Biochemist: Our target is a DUF5348 domain-containing protein from Selenomonadaceae, possibly just one domain of it. Its sequence is: MEGEIVWRKNQYMLQYFADGDEHLIPIHVGDTVEVLLNDAWVKTTVGMRMGEPHFMDINYGDGIGCIGRIFDTEHNP

The starting design is an 87-residue minibinder: PLPPHLRIDAEPDPNSPDGRRLLFLIRVTGSLDAAELSEVVRRIVAFVSALKAAGIPFLAPVRFSGDDPASQRAQREARRLVRRLEQ

In silico complex, binder last:
């Protein structure tokens, strides 16, 4: 599933639209996602920094506003 | 001093190429009206502008706890302005 990474309900969520409806998929600590950075997909895991979730392997802010994708075998809620 | 809705924490950025970059986590907490949201965005930009003027290498994630449309719009605007200052 591909969409925009947003910060909603005090957590990362993947936002996508289907039939004009907004859908939000929670991204939890320990989840692995891919984030589109500089025209390349970067695989990263959500960890904790300063008591809050953060993407551990990206070099730009905290990933909010980036295009991201999750795969069924790597994401289960 | 920071406004009551604004919290800033800092740590070294472990992804820093030369080890000098700081990570500033900027949090906006609570329920804010339109005037408060506008003020907090201005204060965030002022803080980050001061870091840039001081030559401090940084990344500054911005997170709002409010889920209402105005808070989400303010979060997006603050992050957009801050990103320009990060280069």

Where does it sit?

Structural biologist: On target strands and loops that mix charged residues, including K9, R49, E52 and D62, with hydrophobic ones such as W7, M50 and I64. All structures and binding changes here are computed, and none is confirmed by measurement. Each step mutates the best binder so far, which we call the template.

Biochemist: After L to F at position 59, does the binder bind more or less avidly?

Structural biologist: Apparently neither; predicted binding looks unchanged. On the binder's third strand, L59 only brushes target N59 and G61. The larger ring rests against target G61 and D62, but to no evident benefit, so we keep leucine.

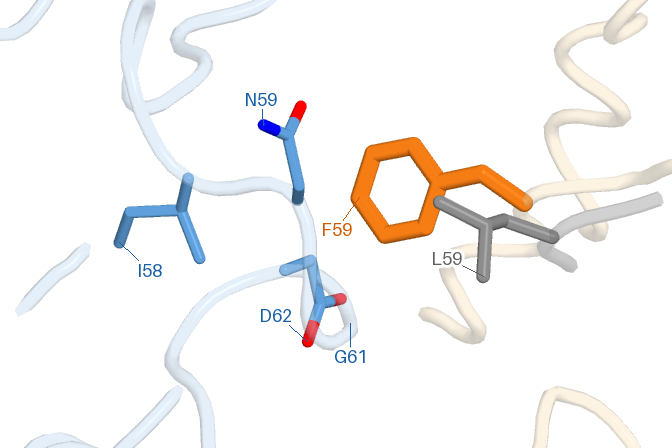
L to F at position 59, with the old side chain gray, the new one orange, and target I58, N59, G61 and D62 blue. Only one of the repeated predictions is pictured each time, with dashes for its possible hydrogen bonds; some don't hold up in repeat predictions, and the text doesn't count them.

Biochemist: Say whether D to G at position 9, V to E at 62 and R to Q at 63 together raise binding.

Structural biologist: They don't; they lower predicted binding sharply and are dropped. Binder D9 and V62 only graze the target, whereas R63 forms salt bridges with target E52 and D62 and hydrogen bonds with Y12, H54 and the P53 backbone. The variant has no reliable placement, and we can't separate the mutations' effects.

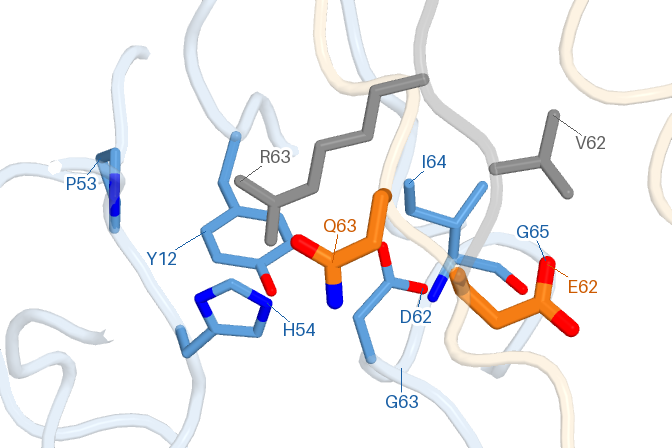
R to Q at position 63 and V to E at 62, overlaid on the template's pose near target Y12, H54, D62 and I64.

Biochemist: Would R to Y at position 83 strengthen the grip?

Structural biologist: No, modelled binding stays roughly where it was, and so does the template. On the second helix, binder R83 hydrogen-bonds to the target's I64 backbone, while tyrosine just skims target Y60. Binder R79 picks up a bond to that backbone, which may compensate.

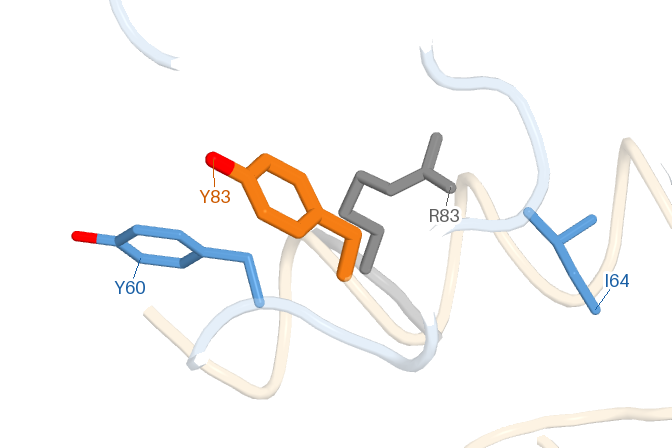
R to Y at position 83, with target Y60 and I64.

Biochemist: If we introduce R to M at position 27, R to Q at 63 and D to G at 67, should we expect improvement?

Structural biologist: No, expect a steep decline, so the template stands. Binder R27 and R63 both pair with target E52, and binder D67 bonds to the target's K9 backbone. Removing these polar anchors together may be too much, though the new arrangement is too uncertain to tell.

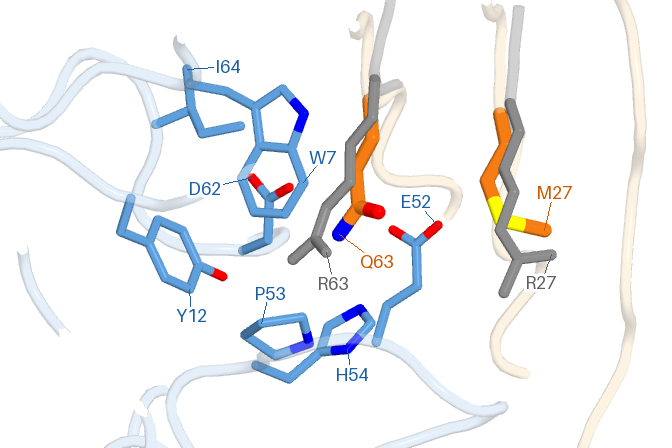
R to Q at position 63 and R to M at 27, overlaid on the template's pose near target W7, Y12, E52 and D62.

Biochemist: How does P to S at position 61 look for binding?

Structural biologist: Promising: predicted binding improves, and this becomes the template. On the third strand, proline simply lies against target D62. Serine keeps that contact and adds a hydrogen bond, which proline cannot donate, and it may suit a strand better too. Nearby contacts shift, with binder L23 reaching target H54 and binder R79 bonding to the target's I64 backbone.

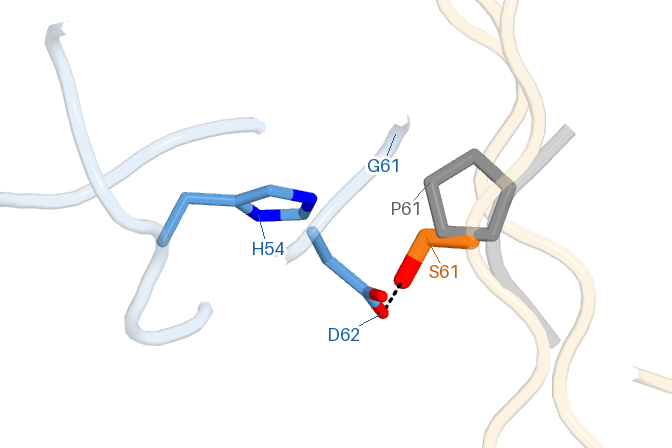
P to S at position 61, with target H54, G61 and D62.

Biochemist: After D to S at position 33, is binding more or less avid?

Structural biologist: Neither, by the prediction. This binder loop position makes no lasting target contact with either side chain, and D33 stays.

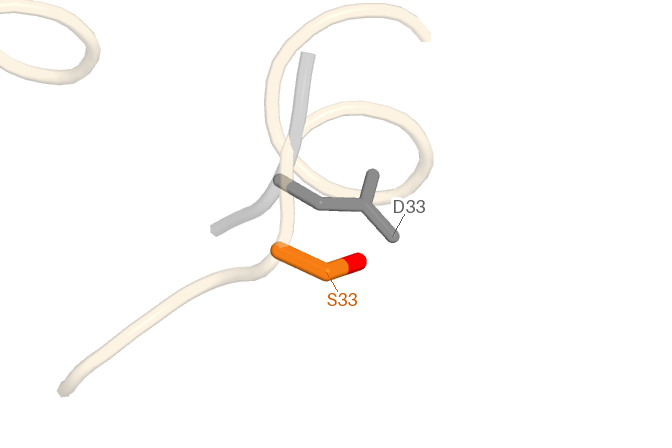
D to S at position 33, with no target residue near enough to draw.

Biochemist: Say whether A to M at position 10, L to Y at 23 and R to K at 79 raise binding.

Structural biologist: They don't; computed binding is flat, and none is kept. Binder position 10 grazes target M50 either way. Tyrosine retains leucine's contacts with target M50 and H54, adding packing against R49 and a hydrogen bond to H54. Lysine trades arginine's hold on target I64 for a salt bridge with target D62, but binder R63 loses its own bridge there, so gains and losses may cancel.

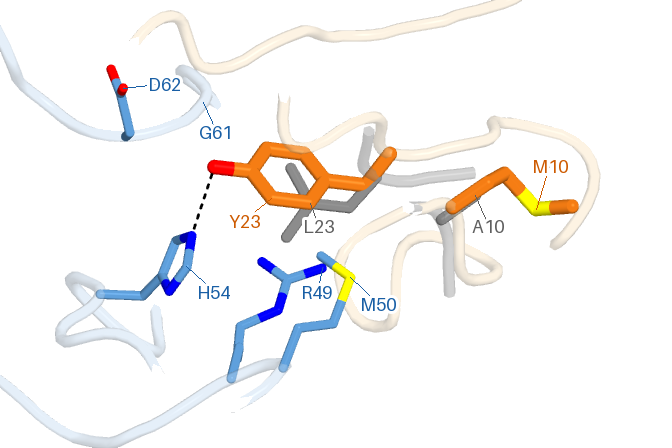
L to Y at position 23 and A to M at 10, with target R49, M50 and H54.

Biochemist: Would N to D at position 15 strengthen the grip?

Structural biologist: Yes, it strengthens predicted binding and joins the template. In a binder loop, N15 bonds to the target's M56 backbone, while aspartate finds no stable partner. Binder L23 leaves target M50 and H54 for Y60, which binder S61 now meets too, and binder R21 loses its bond to target N59. The repacking may help, but the contacts don't clearly explain the gain.

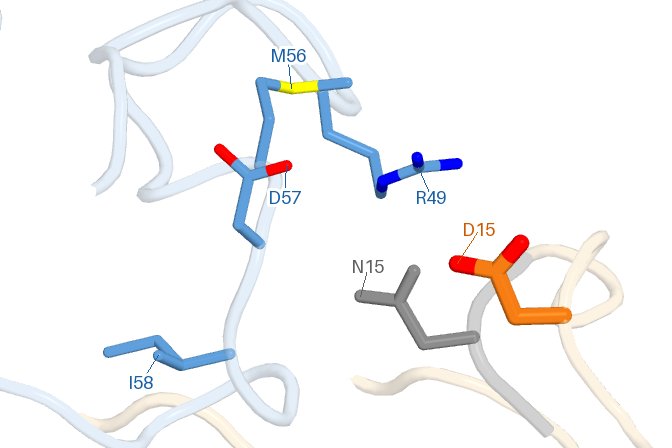
N to D at position 15, with target R49, M56, D57 and I58.

Biochemist: If we introduce P to V at position 12, should the binder improve?

Structural biologist: No, expect no meaningful change. Neither residue engages the target from this spot on the first strand. Binder Q75 loses its bond to the target's W7 backbone at no apparent cost, and we keep proline.

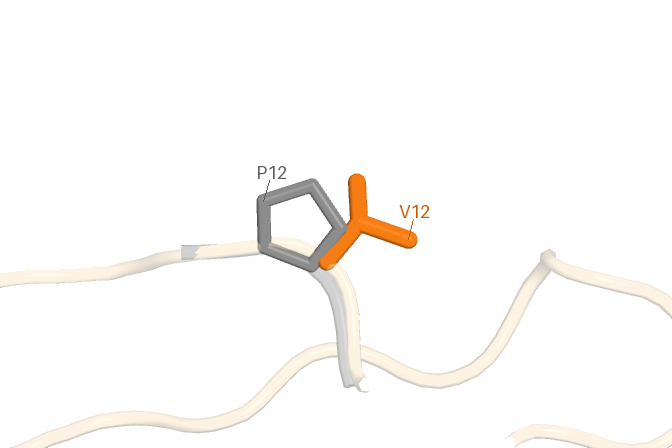
P to V at position 12, with no target residue close enough to show.

Biochemist: How does V to T at position 48 look?

Structural biologist: Promising: modelled binding improves, so we carry it forward. Threonine adds a hydroxyl at similar size, but neither side chain holds the target from the first helix, so the effect is presumably indirect. Binder R79 moves from target I64 to bond with the G61 backbone and pair with acidic D62, which may contribute. Binder Q75 again loses its bond to target W7.

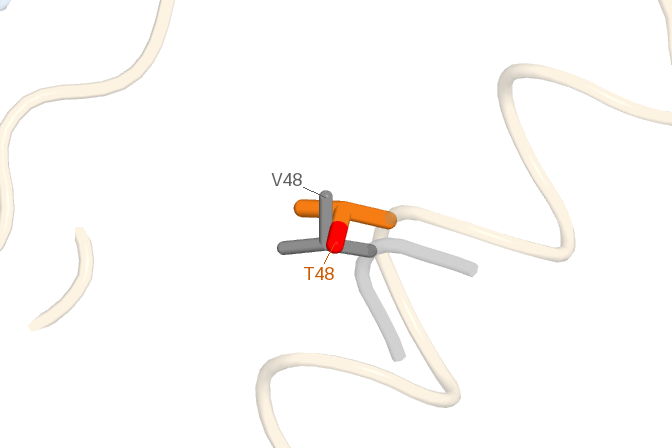
V to T at position 48, with no target residue within drawing range.

Biochemist: After D to L at position 9, D to E at 67 and Q to F at 75, does it bind more or less avidly?

Structural biologist: Far less avidly, the prediction suggests, so we discard them. Binder position 9 still only brushes target M50, and phenylalanine gains packing against target I64. However, the longer glutamate lies against target R8, giving up aspartate's bond to the K9 backbone, and binder Q72 loses its bond to the target's W7 backbone. Those bonds plausibly matter, though no single mutation can be blamed.

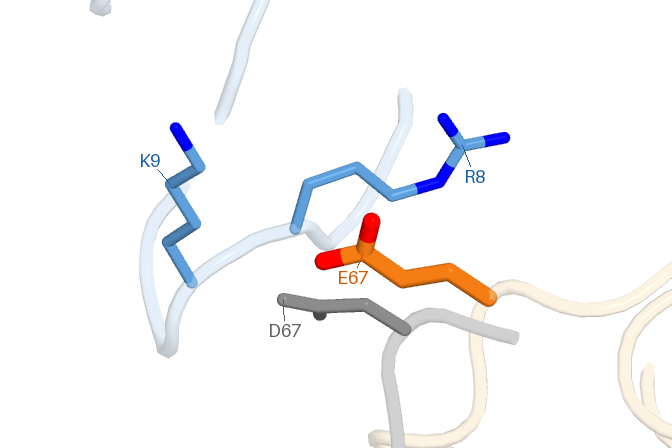
D to E at position 67, with target R8 and K9.

Biochemist: Say whether D to R at position 15, F to L at 24 and R to V at 63 raise binding.

Structural biologist: They do in the prediction, and all enter the template. Binder R15 just reaches target M56, and L24, like phenylalanine, skims target M50 and Y60. Valine gives up arginine's polar links to target Y12, E52 and P53 but still rests against W7. Those links are evidently dispensable here. Valine suits a strand and an aromatic neighbour, but the credit belongs to the set.

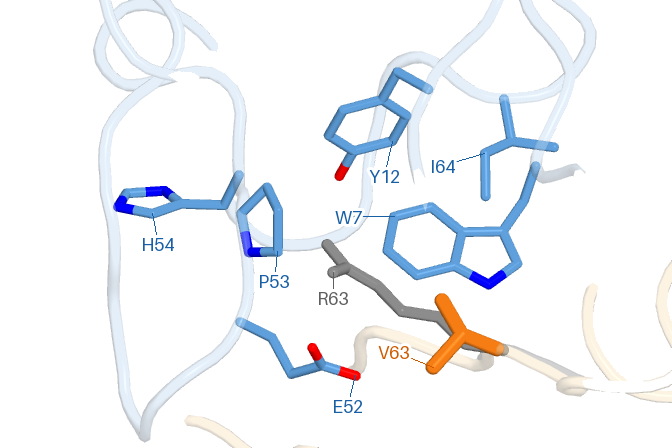
R to V at position 63, with target W7, Y12, E52 and P53.

Biochemist: Would R to K at position 15 strengthen the grip?

Structural biologist: No, it greatly weakens the predicted grip, and arginine stays. The charge is conserved and binder R15 hardly meets target M56, yet the variant can't be placed with confidence. The contacts don't explain it.

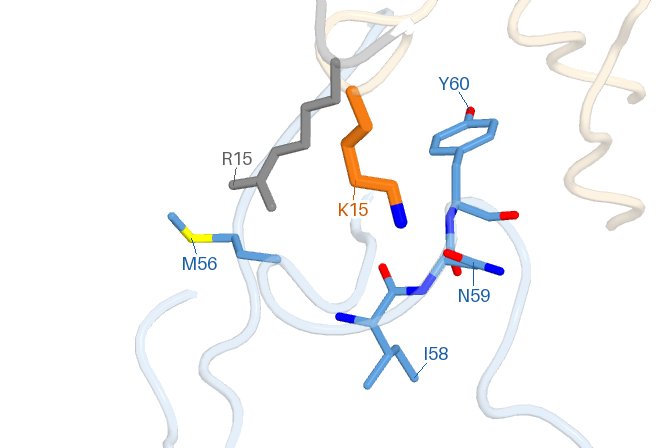
R to K at position 15, overlaid on the template's pose near target M56, I58, N59 and Y60.

Biochemist: If we introduce E to V at position 11, R to S at 15 and L to H at 25, should we expect improvement?

Structural biologist: No, expect a large decline, with no dependable bound arrangement, so the template holds. Binder E11 forms a salt bridge with target R49, and binder L25 lies against target M50 and E52. Valine can't pair with a charge, and histidine is a more polar neighbour for methionine. Either could hurt, as could losing binder R15.

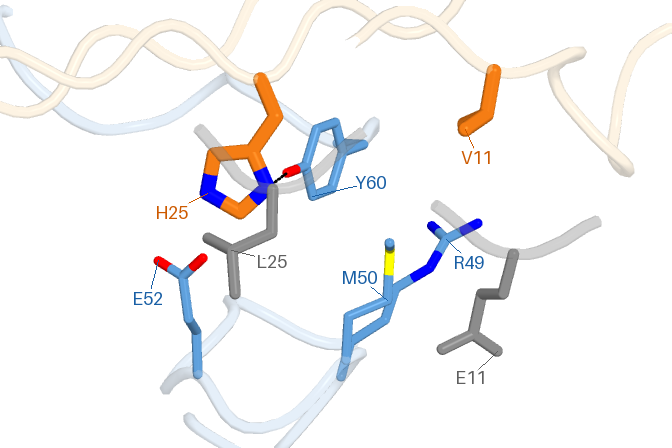
L to H at position 25 and E to V at 11, with target R49, M50, E52 and Y60.

Biochemist: How does L to K at position 24 look?

Structural biologist: Poor; computed binding deteriorates badly, and we keep leucine. On the second strand, binder L24 has only glancing contact with target M50 and Y60. A charge here may disturb the binder's own hydrophobic packing, but there is no trustworthy complex to confirm that.

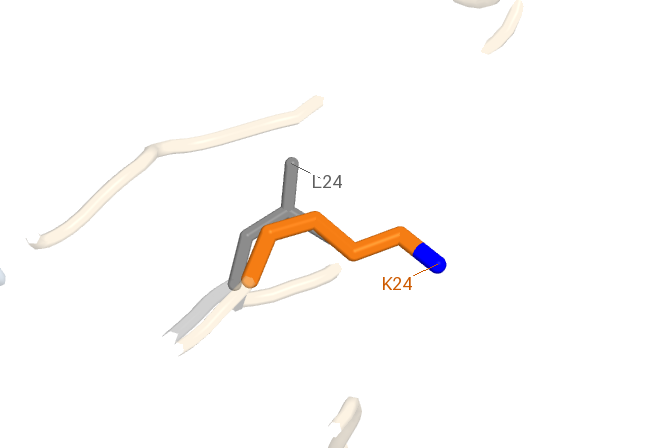
L to K at position 24, overlaid on the template's pose, with no target residue near enough to draw.

Biochemist: After L to M at position 24, L to F at 25 and R to Q at 79, is binding more or less avid?

Structural biologist: Much less avid, by the prediction, so none is kept. Phenylalanine may crowd the spot where binder L25 meets target M50 and E52, and glutamine may be too short for binder R79's bond to the target's G61 backbone. With combined mutations and an unsettled pose, both ideas remain tentative.

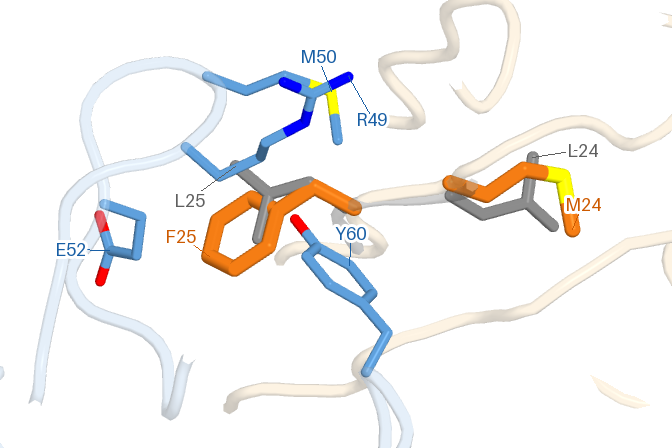
L to F at position 25 and L to M at 24, with target R49, M50, E52 and Y60.

Biochemist: Say whether V to A at position 63 raises binding.

Structural biologist: It doesn't; it lowers predicted binding, so valine stays. Alanine still touches target W7, and binder R7 gains a salt bridge with target E52. But binder D67 lets go of target K9, and binder Q72 loses its bond to the target's W7 backbone. Valine's bulk may keep that edge seated.

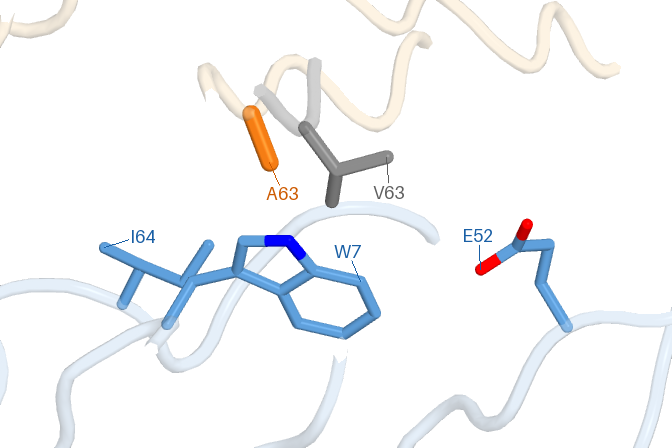
V to A at position 63, with target W7, E52 and I64.

Biochemist: Which design comes out best?

Structural biologist: The template from step 12, predicted to bind far better than the start. It carries N to R at position 15, F to L at 24, V to T at 48, P to S at 61 and R to V at 63. Its sequence is: PLPPHLRIDAEPDPRSPDGRRLLLLIRVTGSLDAAELSEVVRRIVAFTSALKAAGIPFLASVVFSGDDPASQRAQREARRLVRRLEQ

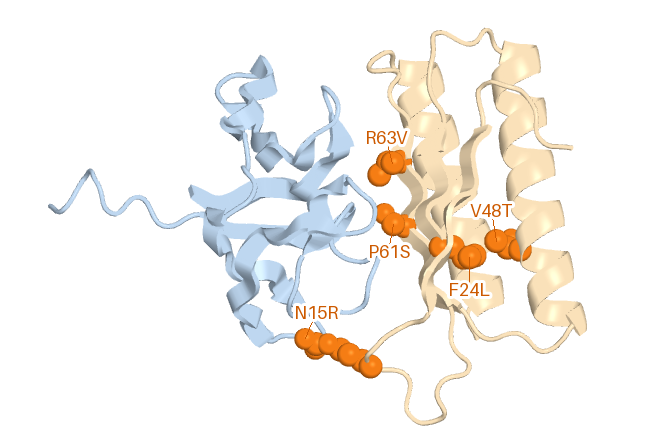
The whole final complex, with the target pale blue, the binder pale orange, and side chains that differ from the start as orange spheres.

Biochemist: So what does this target want from a binder?

Structural biologist: The predictions favor compact side chains on the strands, flanked by polar anchors. Binder L25 covers target M50, binder L23, L59 and S61 gather around target Y60, and binder V63 meets target W7. Serine is preferred to proline at 61, and valine to alanine at 63.

Among the anchors, acidic binder E11 pairs with target R49, binder D67 and Q72 hydrogen-bond to the target backbone at K9 and W7, and basic binder R79 and R83 reach target G61 and D62. Binder T48 is favored too, despite lacking steady contact.

The predictions argue against lysine at binder positions 15 or 24, and against combinations that disturb the anchors or replace binder L25 with a ring. Extra contact alone is no reason to expect tighter binding.